# Substitutions in a minibinder against a Propionibacterium 4'-phosphopantetheinyl transferase

The target is a 4'-phosphopantetheinyl transferase superfamily protein from Propionibacterium.

Target sequence: MCEAEKWPDDSFSALTLPGPRAVLTWSRPLADWRRDVPAGLLTAADRLRLGRLRREQDRSRYATARALLHRAGLIASGLGLIPPGTVVRLRASGTNHGTGRPAPDLPGWQVSISHDTAVVVAFSRVPAGVDTQGLDSGGTIRELTSVFTPDERAWLARHPLDADAVRLWTAKEALLKARGTGFLSDPRLSENDTLRRPGVQLAHWRPFPDATAAMAVLDDEPVDWPQGWTVFGGRDPGTVRPA

Starting binder sequence: NEELFREIDEFLDNLKEEDFDMENLRKLDRFYDRLVKAKEAGPFAEAEEMAKHFALVMVFIHRVMKVIRERR

Folding the sequences together gives this model.
């Protein structure tokens, strides 16, 4: 029996996007991650990175994300989408600056991870991105005027709540991840404008009352978003028209 | 643009976690603005290096914001 399978069952949330095209898992950062995240889920590269993190909360977020990926893999396996007994891990990659997209050690699947107040993982068959941020970050985000397109800055002016800024920021990050470029692409390019986003379906949910999360999917097939999720910009993906 | 890339690299290499504050967040935002303006000035041979620096500045913006939030 693999120690990686001993995650507490009721300590995380999960859902499957129809198709199924993705499995999402999320939780709070695990306070006692050394006990609760099986050591077998952490690669040698993971352990090296954990040793370089200075803050225990960052270690907790990092380790929690690996456990959530494992749970997403178990759900996919239970649905017959990947072989029974598969332990999904990330391939060793990246630098101290984090310029690479995480890639699972499993052909045909993609992973997107974000952690802050919540830890969120998407394990998907289609290009997808996920991002989460605490709602108390809105004032900080509004100070970052240079990272948004002119249309996005105008949107921020019309939507003055801190939560609005957090929704725009998380939408932006999720979009960039879904396009597969992440931080290697200029966020101000027109193709990275969240309000125009041709070919991208994007919705938000609240993993917790103090946080929001965005999911972006590049897929021609309309996503039937779960109840309570809000399509960013208020547009149904099936009714999007050229601006 | 080699000078801008060098300035960003030197800034990031010297930025310690104890320096993650609003002042340095604003400096990162200004570096981002300079990258956008440099890109608008011309198409180019430096596109890959430009994309790398956009990504690095964004990674650090994200890290600095997280630390600022955690100190509250």
């Amino acid at each position: 029996m693999c120690e990686a399978e001993k995650w507490p069952d009721d300590s995380f949330s999960a859902l499957t996007l129809p198709g199924p095209r993705a499995v999402l898992t999320w939780s709070r950062p695990l306070a006692d991650w050394r006990r609760d995240v099986p050591a077998g889920l952490l690669t040698a590269a993971d352990r090296l990175r954990l040793g370089r993190l200075r803050r225990e909360q960052d270690r907790s977020r990092y380790a929690t994300a690996r456990a959530l990926l494992h749970r997403a893999g178990l759900i996919a396996s239970g649905l017959g989408l990947i072989p029974p007994g598969t332990v999904v891990r990330l391939r060793a990659s990246g630098t101290n600056h984090g310029t690479g997209r995480p890639a699972p050690d499993l052909p045909g699947w993609q992973v997107s991870i974000s952690h802050d107040t919540a830890v969120v993982v998407a394990f998907s068959r289609v290009p997808a991105g996920v991002d989460t941020q605490g709602l108390d970050s809105g004032g900080t985000i509004r100070e970052l005027t240079s990272v948004f397109t002119p249309d996005e800055r105008a949107w921020l002016a019309r939507h003055p709540l801190d939560a609005d800024a957090v929704r725009l920021w998380t939408a932006k990050e999720a979009l960039l991840k879904a396009r597969g470029t992440g931080f290697l692409s200029d966020p101000r390019l027109s193709e990275n404008d969240t309000l125009r986003r041709p070919g991208v379906q994007l919705a938000h949910w609240r993993p917790f009352p103090d946080a929001t999360a965005a999911m972006a999917v590049l897929d021609d097939e309309p996503v039937d978003w779960p109840q309570g999720w809000t399509v960013f910009g208020g547009r149904d993906p099936g009714t999007v028209r050229p601006a | 643009n080699e000078e801008l890339f060098r300035e960003i690299d030197e800034f990031l290499d010297n930025l310690k976690e104890e320096d993650f504050d609003m002042e340095n967040l604003r400096k990162l935002d200004r570096f981002y603005d300079r990258l956008v303006k440099a890109k608008e000035a011309g198409p180019f041979a430096e596109a890959e290096e430009m994309a790398k620096h956009f990504a690095l500045v964004m990674v650090f913006i994200h890290r600095v914001m997280k630390v600022i939030r955690e100190r509250r």

All structures and binding outcomes here are computed predictions, and none has been measured.

## Step 1

Is the binder predicted to bind better or worse after V59G?

Result: Better, and this variant becomes the incumbent. In binder helix 3, V59 rests against target F183, whereas glycine only grazes target T99. Binder Y32 and K39 gain hydrogen bonds to the target backbone at P187 and L184, and V36 reaches P187, although A55 loses L184. Removing the side chain may let the binder settle against this target loop.

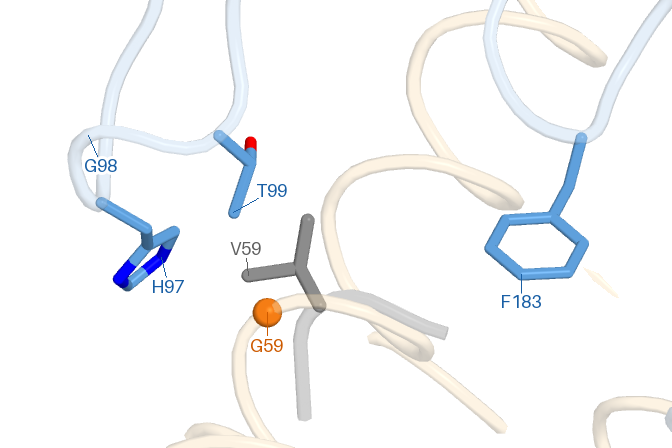
V59G near target H97, T99 and F183, with the old side chain gray, the new one orange and target residues blue. In every panel, a dashed line is a polar contact in that particular model; the text goes by what most predictions agree on, which may be fewer bonds.

## Step 2

Is A51M expected to help or hurt the interaction with the target?

Result: Hurt, badly. A51 in binder helix 3 lies against target L184, and with methionine there the binder cannot be placed reliably. The site may lack room for a long side chain. The incumbent stays.

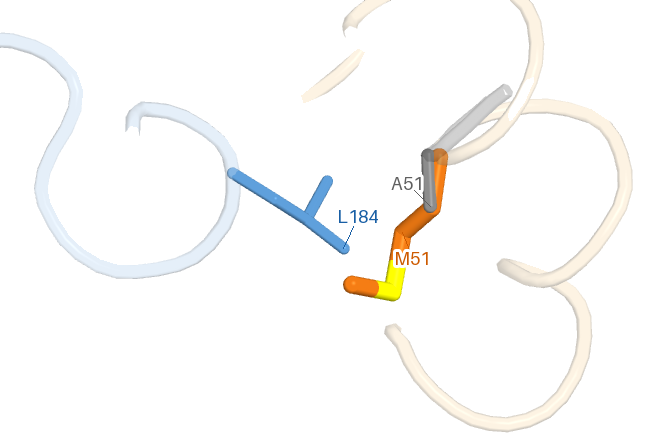
A51M beside target L184, with the variant superimposed on the earlier design's pose.

## Step 3

What does A51L/L56M/R63H do to the binder's predicted affinity?

Result: Lowers it, so the incumbent stays. In binder helix 3, L51 trades alanine's contact with target L184 for a glancing approach to G180 and F183. M56 loses leucine's contact with target H97, and position 63 remains marginal. Binder M58 also leaves target F183. Crowding at position 51 would fit step 2, but the three effects cannot be separated.

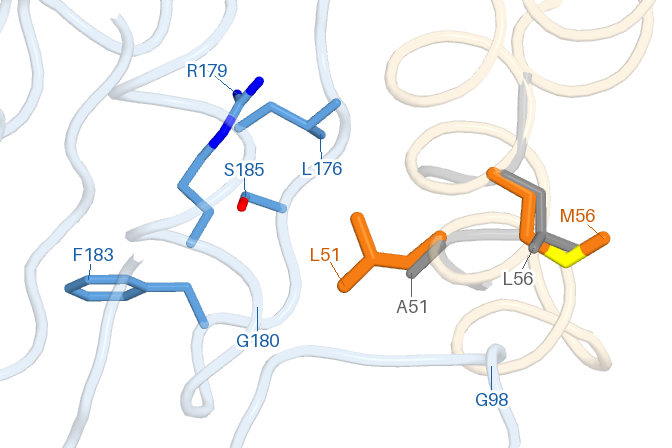
A51L and L56M near target G98, G180 and F183, with the old binder superimposed on the new pose.

## Step 4

Should Y32W/K39H/R69Q be considered a gain-of-binding variant?

Result: Yes, it is predicted to gain binding and becomes the incumbent. In binder helix 2, W32 keeps tyrosine's contacts with target S146, V147, F183 and P187, while H39 keeps the backbone hydrogen bond to L184 and adds contact with P187.

In binder helix 3, Q69 gives up arginine's salt bridge to target D116 but escapes the like charge of R61, and hydrogen-bonds to D116, T117, Q133 and S137. Any of the three substitutions could contribute.

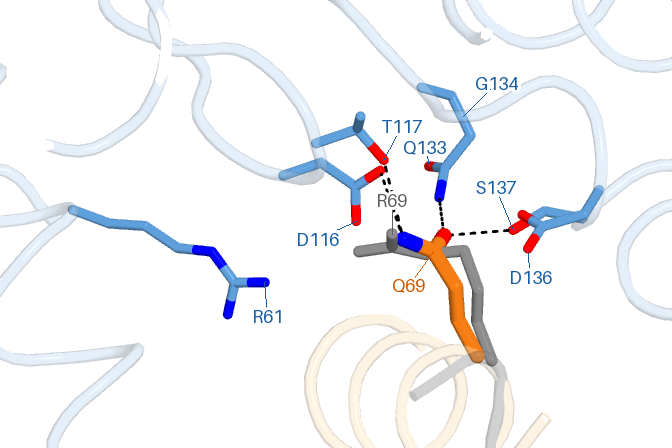
R69Q among target R61, D116, T117, Q133 and S137.

## Step 5

Would A55E/Q69H/E70A make the binder better?

Result: Probably not; it looks worse in the prediction, and the incumbent stays. In binder helix 3, A70 cannot form glutamate's salt bridges to target R55 and R61. H69 hydrogen-bonds to target D116 and D136 but drops the bonds to T117, Q133 and S137. E55 brings a charge against nonpolar target F183, where alanine had no lasting contact. The binder moves, and its W32 loses target P187.

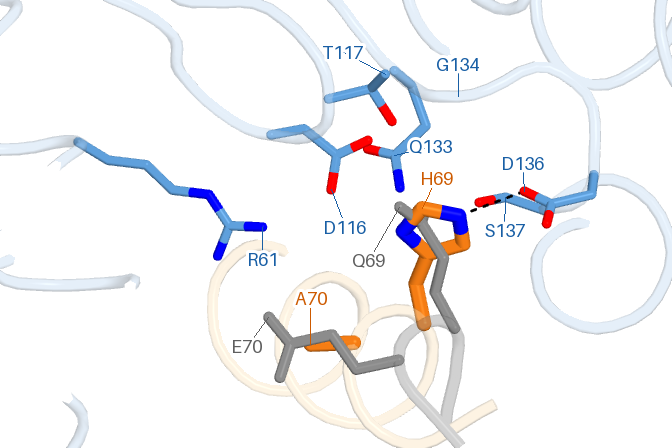
Q69H and E70A near target R61, D116, T117 and D136.

## Step 6

Does the model have the binder binding better or worse after R26I/F54Y/G59S?

Result: Far worse, so the incumbent stays. I26 in binder helix 2 forfeits the salt bridge to target E143. In helix 3, F54 nestles against target F183, L184 and P187, but Y54 only brushes the first two, perhaps because its hydroxyl suits this nonpolar patch poorly. S59 adds only faint contact with target H97 and T99.

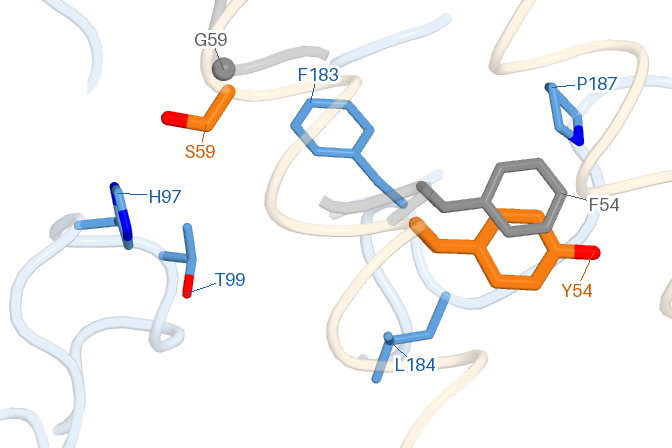
F54Y and G59S near target H97, T99, F183, L184 and P187.

## Step 7

Would M22L/L25S/D33Q help or hurt the modelled interaction?

Result: Hurt, severely, and no dependable binding arrangement emerges. All three positions lie in binder helix 2. In the incumbent, which is retained, M22 lies against target T140 and E143, L25 covers L144, and D33 only skims S146 and R188. Replacing a nonpolar leucine with small, polar serine is a plausible cause, though it is not tested alone.

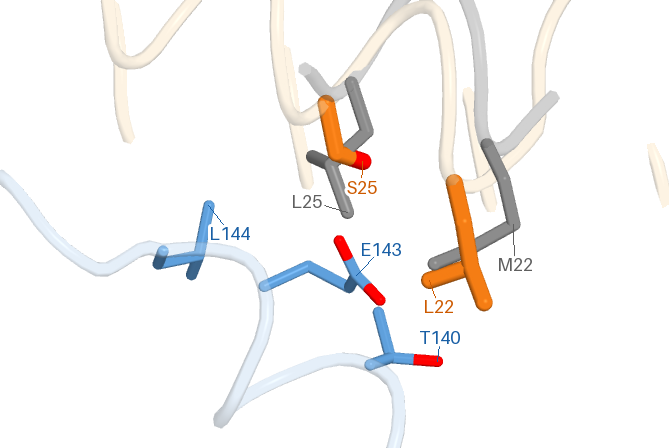
M22L and L25S near target T140, E143 and L144, with the variant superimposed on the earlier design's pose.

## Step 8

What is F44E predicted to do to affinity for the target?

Result: Nothing meaningful; predicted affinity holds steady. Position 44 sits in a binder loop, and neither side chain makes lasting contact with the target, which probably explains why such a different chemistry is tolerated. The incumbent keeps F44.

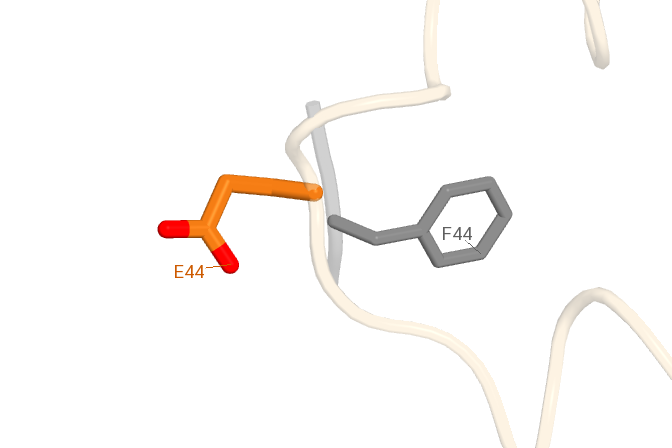
F44E, with no target residue close enough to be drawn.

## Step 9

Does M58Q count as a gain-of-binding variant?

Result: No, it is predicted to lose a great deal of binding. M58 in binder helix 3 sits against the aromatic target residues W169 and F183. Glutamine turns instead to target L176 and E173, hydrogen-bonding to the latter. The binder slides, and its D29 loses hydrogen bonds to target T145 and S146. The new polar bond seems a poor trade for nonpolar contact, and the incumbent stays.

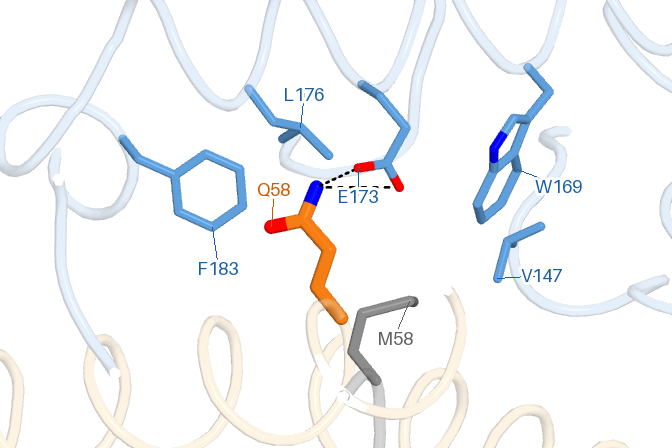
M58Q among target W169, E173, L176 and F183.

## Step 10

Would M22G improve the binder?

Result: Probably not; the prediction is much worse, and the incumbent stays. Glycine removes methionine's contact with target T140 and E143, and farther along binder helix 2, V36 and H39 lose their contacts with target P187 and L184, respectively. Glycine may also loosen the helix, although step 1 shows it can be tolerated elsewhere.

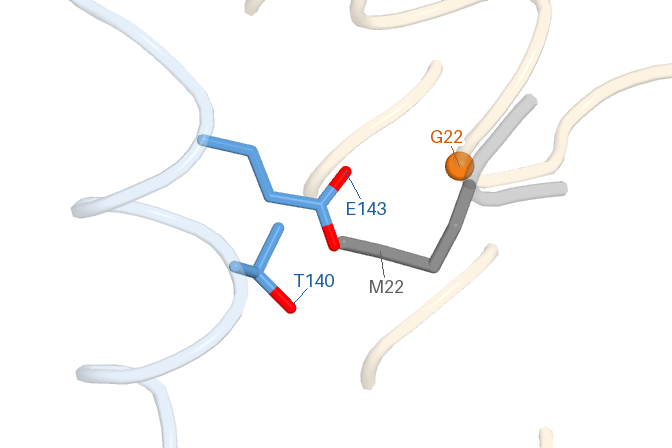
M22G beside target T140 and E143.

## Step 11

Should predicted binding be better or worse after H39Q/E40D/F54Y?

Result: Worse, apparently, so the incumbent stays. Binder Q39 abandons target L184 and P187 for R188, losing histidine's backbone hydrogen bond. D40, unlike the glutamate it replaces, forms a salt bridge with target R188, but it also approaches negatively charged E191. Binder Y54 keeps only P187 of phenylalanine's partners. As in step 6, tyrosine accompanies poorer coverage of target F183 and L184.

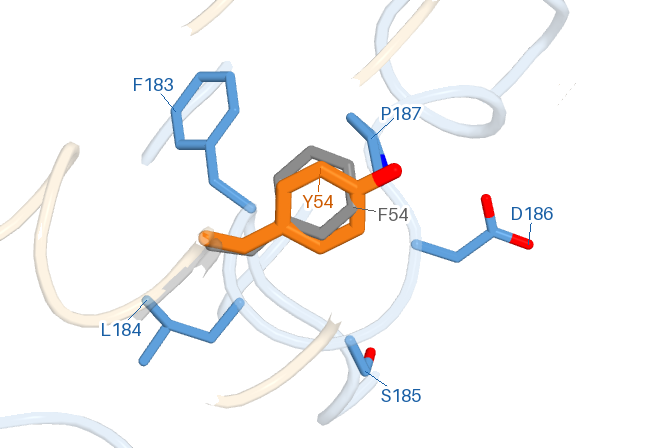
F54Y beside target F183, L184 and P187.

## Step 12

Is A47F/K66E/E70H likely to help or hurt the interaction?

Result: Hurt, by a wide predicted margin, and the incumbent stays. In binder helix 3, E66 loses lysine's hydrogen bonds to target H115 and puts a negative charge near D58. H70 exchanges salt bridges with target R55 and R61 for hydrogen bonds to R61 and D116. F47 reaches target S185, where alanine only grazed L184, while binder H39 loses L184. Charge repulsion and added bulk are both possible causes.

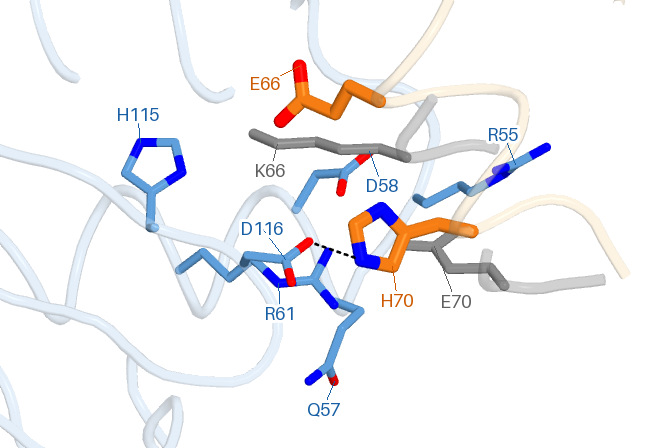
K66E and E70H near target R55, D58, R61, H115 and D116.

## Step 13

What does E40Q/Q69K/E70H do to computed affinity?

Result: Raises it, making this variant the incumbent. Binder K69 replaces glutamine's hydrogen-bond network with salt bridges to target D116 and D136, keeping a bond to T117. Unlike the original arginine, it shows no close approach to positively charged target R61. H70 gives up glutamate's salt bridges and leans against target R55, while binder position 40 stays off the interface. Lysine's charge pairing is an appealing explanation, but it is not isolated.

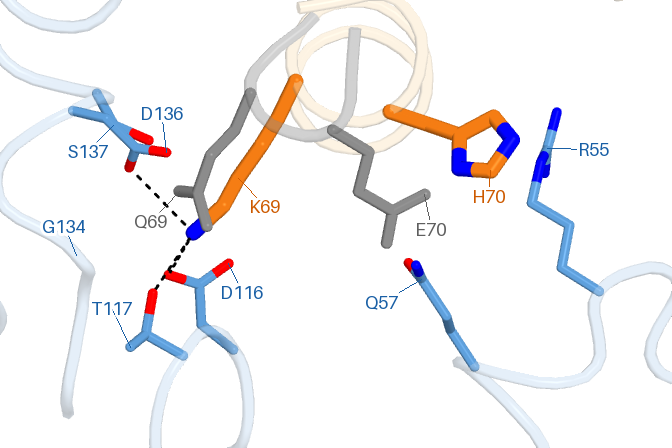
Q69K and E70H near target R55, D116, T117 and D136.

## Step 14

Should L25S/F54I/H62N be regarded as a gain-of-binding variant?

Result: No, predicted binding falls sharply, and the incumbent stays. Binder S25 hardly reaches target L144, which leucine covers. I54 still meets target L184, and N62 keeps histidine's contact with W169 while adding hydrogen bonds to D131 and W169. The binder shifts, and its E17 loses the salt bridge to target R54. Together with step 7, this casts suspicion on L25S without proving it responsible.

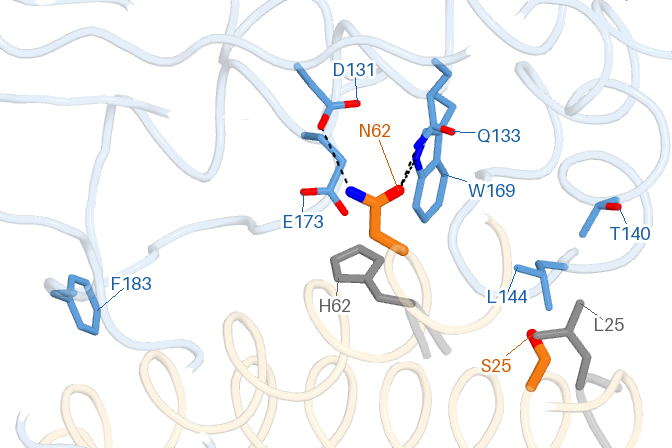
L25S and H62N near target D131, L144, W169 and E173.

## Step 15

Would E17D/M65Q/K69L make for a better binder?

Result: Probably not; it looks far worse in the model, and the incumbent stays. In a binder loop, the shorter D17 loses glutamate's salt bridges to target R54 and R55. Q65 keeps methionine's contact with target W169 and adds L144. L69 cannot pair with target D116 and D136, and lies instead against Q133, T140, I141, L144 and W169. The binder docks differently, perhaps because these charged anchors are gone.

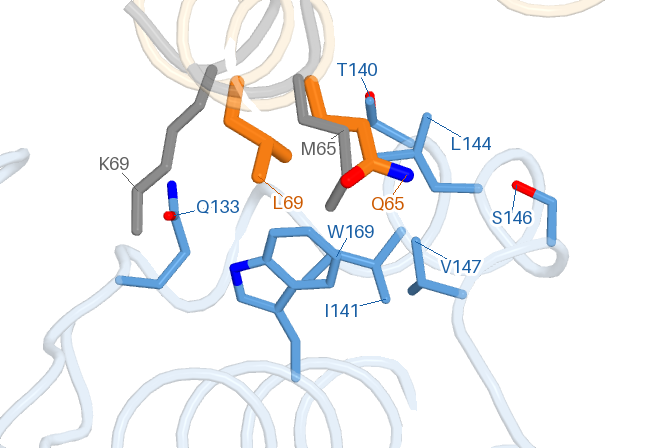
M65Q and K69L near target T140, I141, L144 and W169, with the old binder superimposed on the new pose.

## Step 16

Is binding expected to be better or worse after E10D/K69Q/H70E?

Result: Worse, apparently, and the incumbent stays. Position 10 in binder helix 1 remains off the interface. Q69 replaces lysine's salt bridges to target D116 and D136 with a hydrogen bond to S137. E70 regains salt bridges to target R55 and R61 but sits near negatively charged D58. This partial reversal of step 13 supports K69 and H70 as a pair, without separating them.

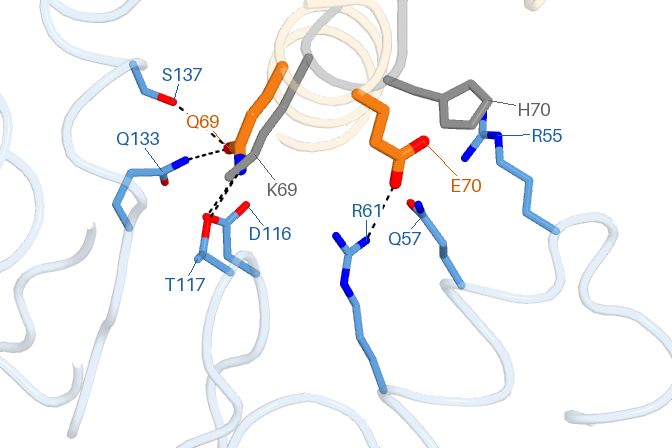
K69Q and H70E near target R55, R61, D116 and S137.

## The final design

The best design comes from step 13 and carries Y32W/K39H/E40Q/V59G/R69K/E70H relative to the start. It is predicted to bind far better than the starting binder, with a confidently modelled interface.

Final binder sequence: NEELFREIDEFLDNLKEEDFDMENLRKLDRFWDRLVKAHQAGPFAEAEEMAKHFALVMGFIHRVMKVIKHRR

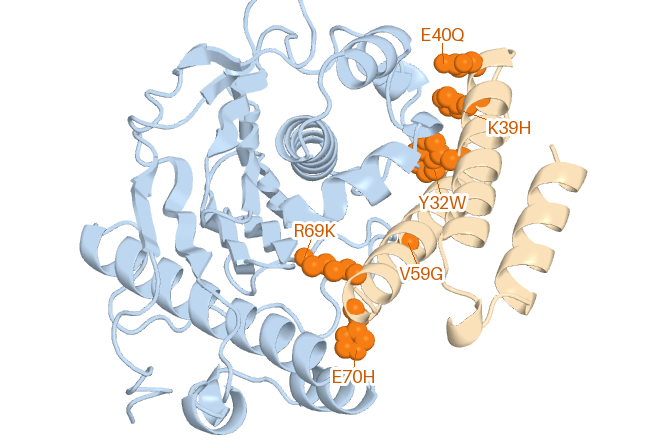
The final complex, with the target pale blue, the binder pale orange and side chains that differ from the start as orange spheres.

## What this target wants

The predictions favor nonpolar binder side chains across the middle of the interface: L25 and I61 against target L144, M58 against W169 and F183, M65 against W169, F54 against L184, and W32 against S146 and V147. Binder H39 and H62 add ring contacts with target P187 and W169. Single substitutions support methionine over glycine at binder position 22 and over glutamine at 58, alanine over methionine at 51, and glycine over valine at 59.

Around this center, they favor matched polar partners. Binder E17 pairs with target R54 and R55, R26 with E143, K66 with D58, and K69 with D116 and D136. Binder D29 hydrogen-bonds to target T145 and S146, and H70 rests against R55.

The predictions argue against bulk at binder position 51 and against stripping or making polar the nonpolar anchors, even in return for new hydrogen bonds. Serine at 25, tyrosine at 54, glutamate at 66 and leucine at 69 also look best avoided, although each appears only in combination with other substitutions.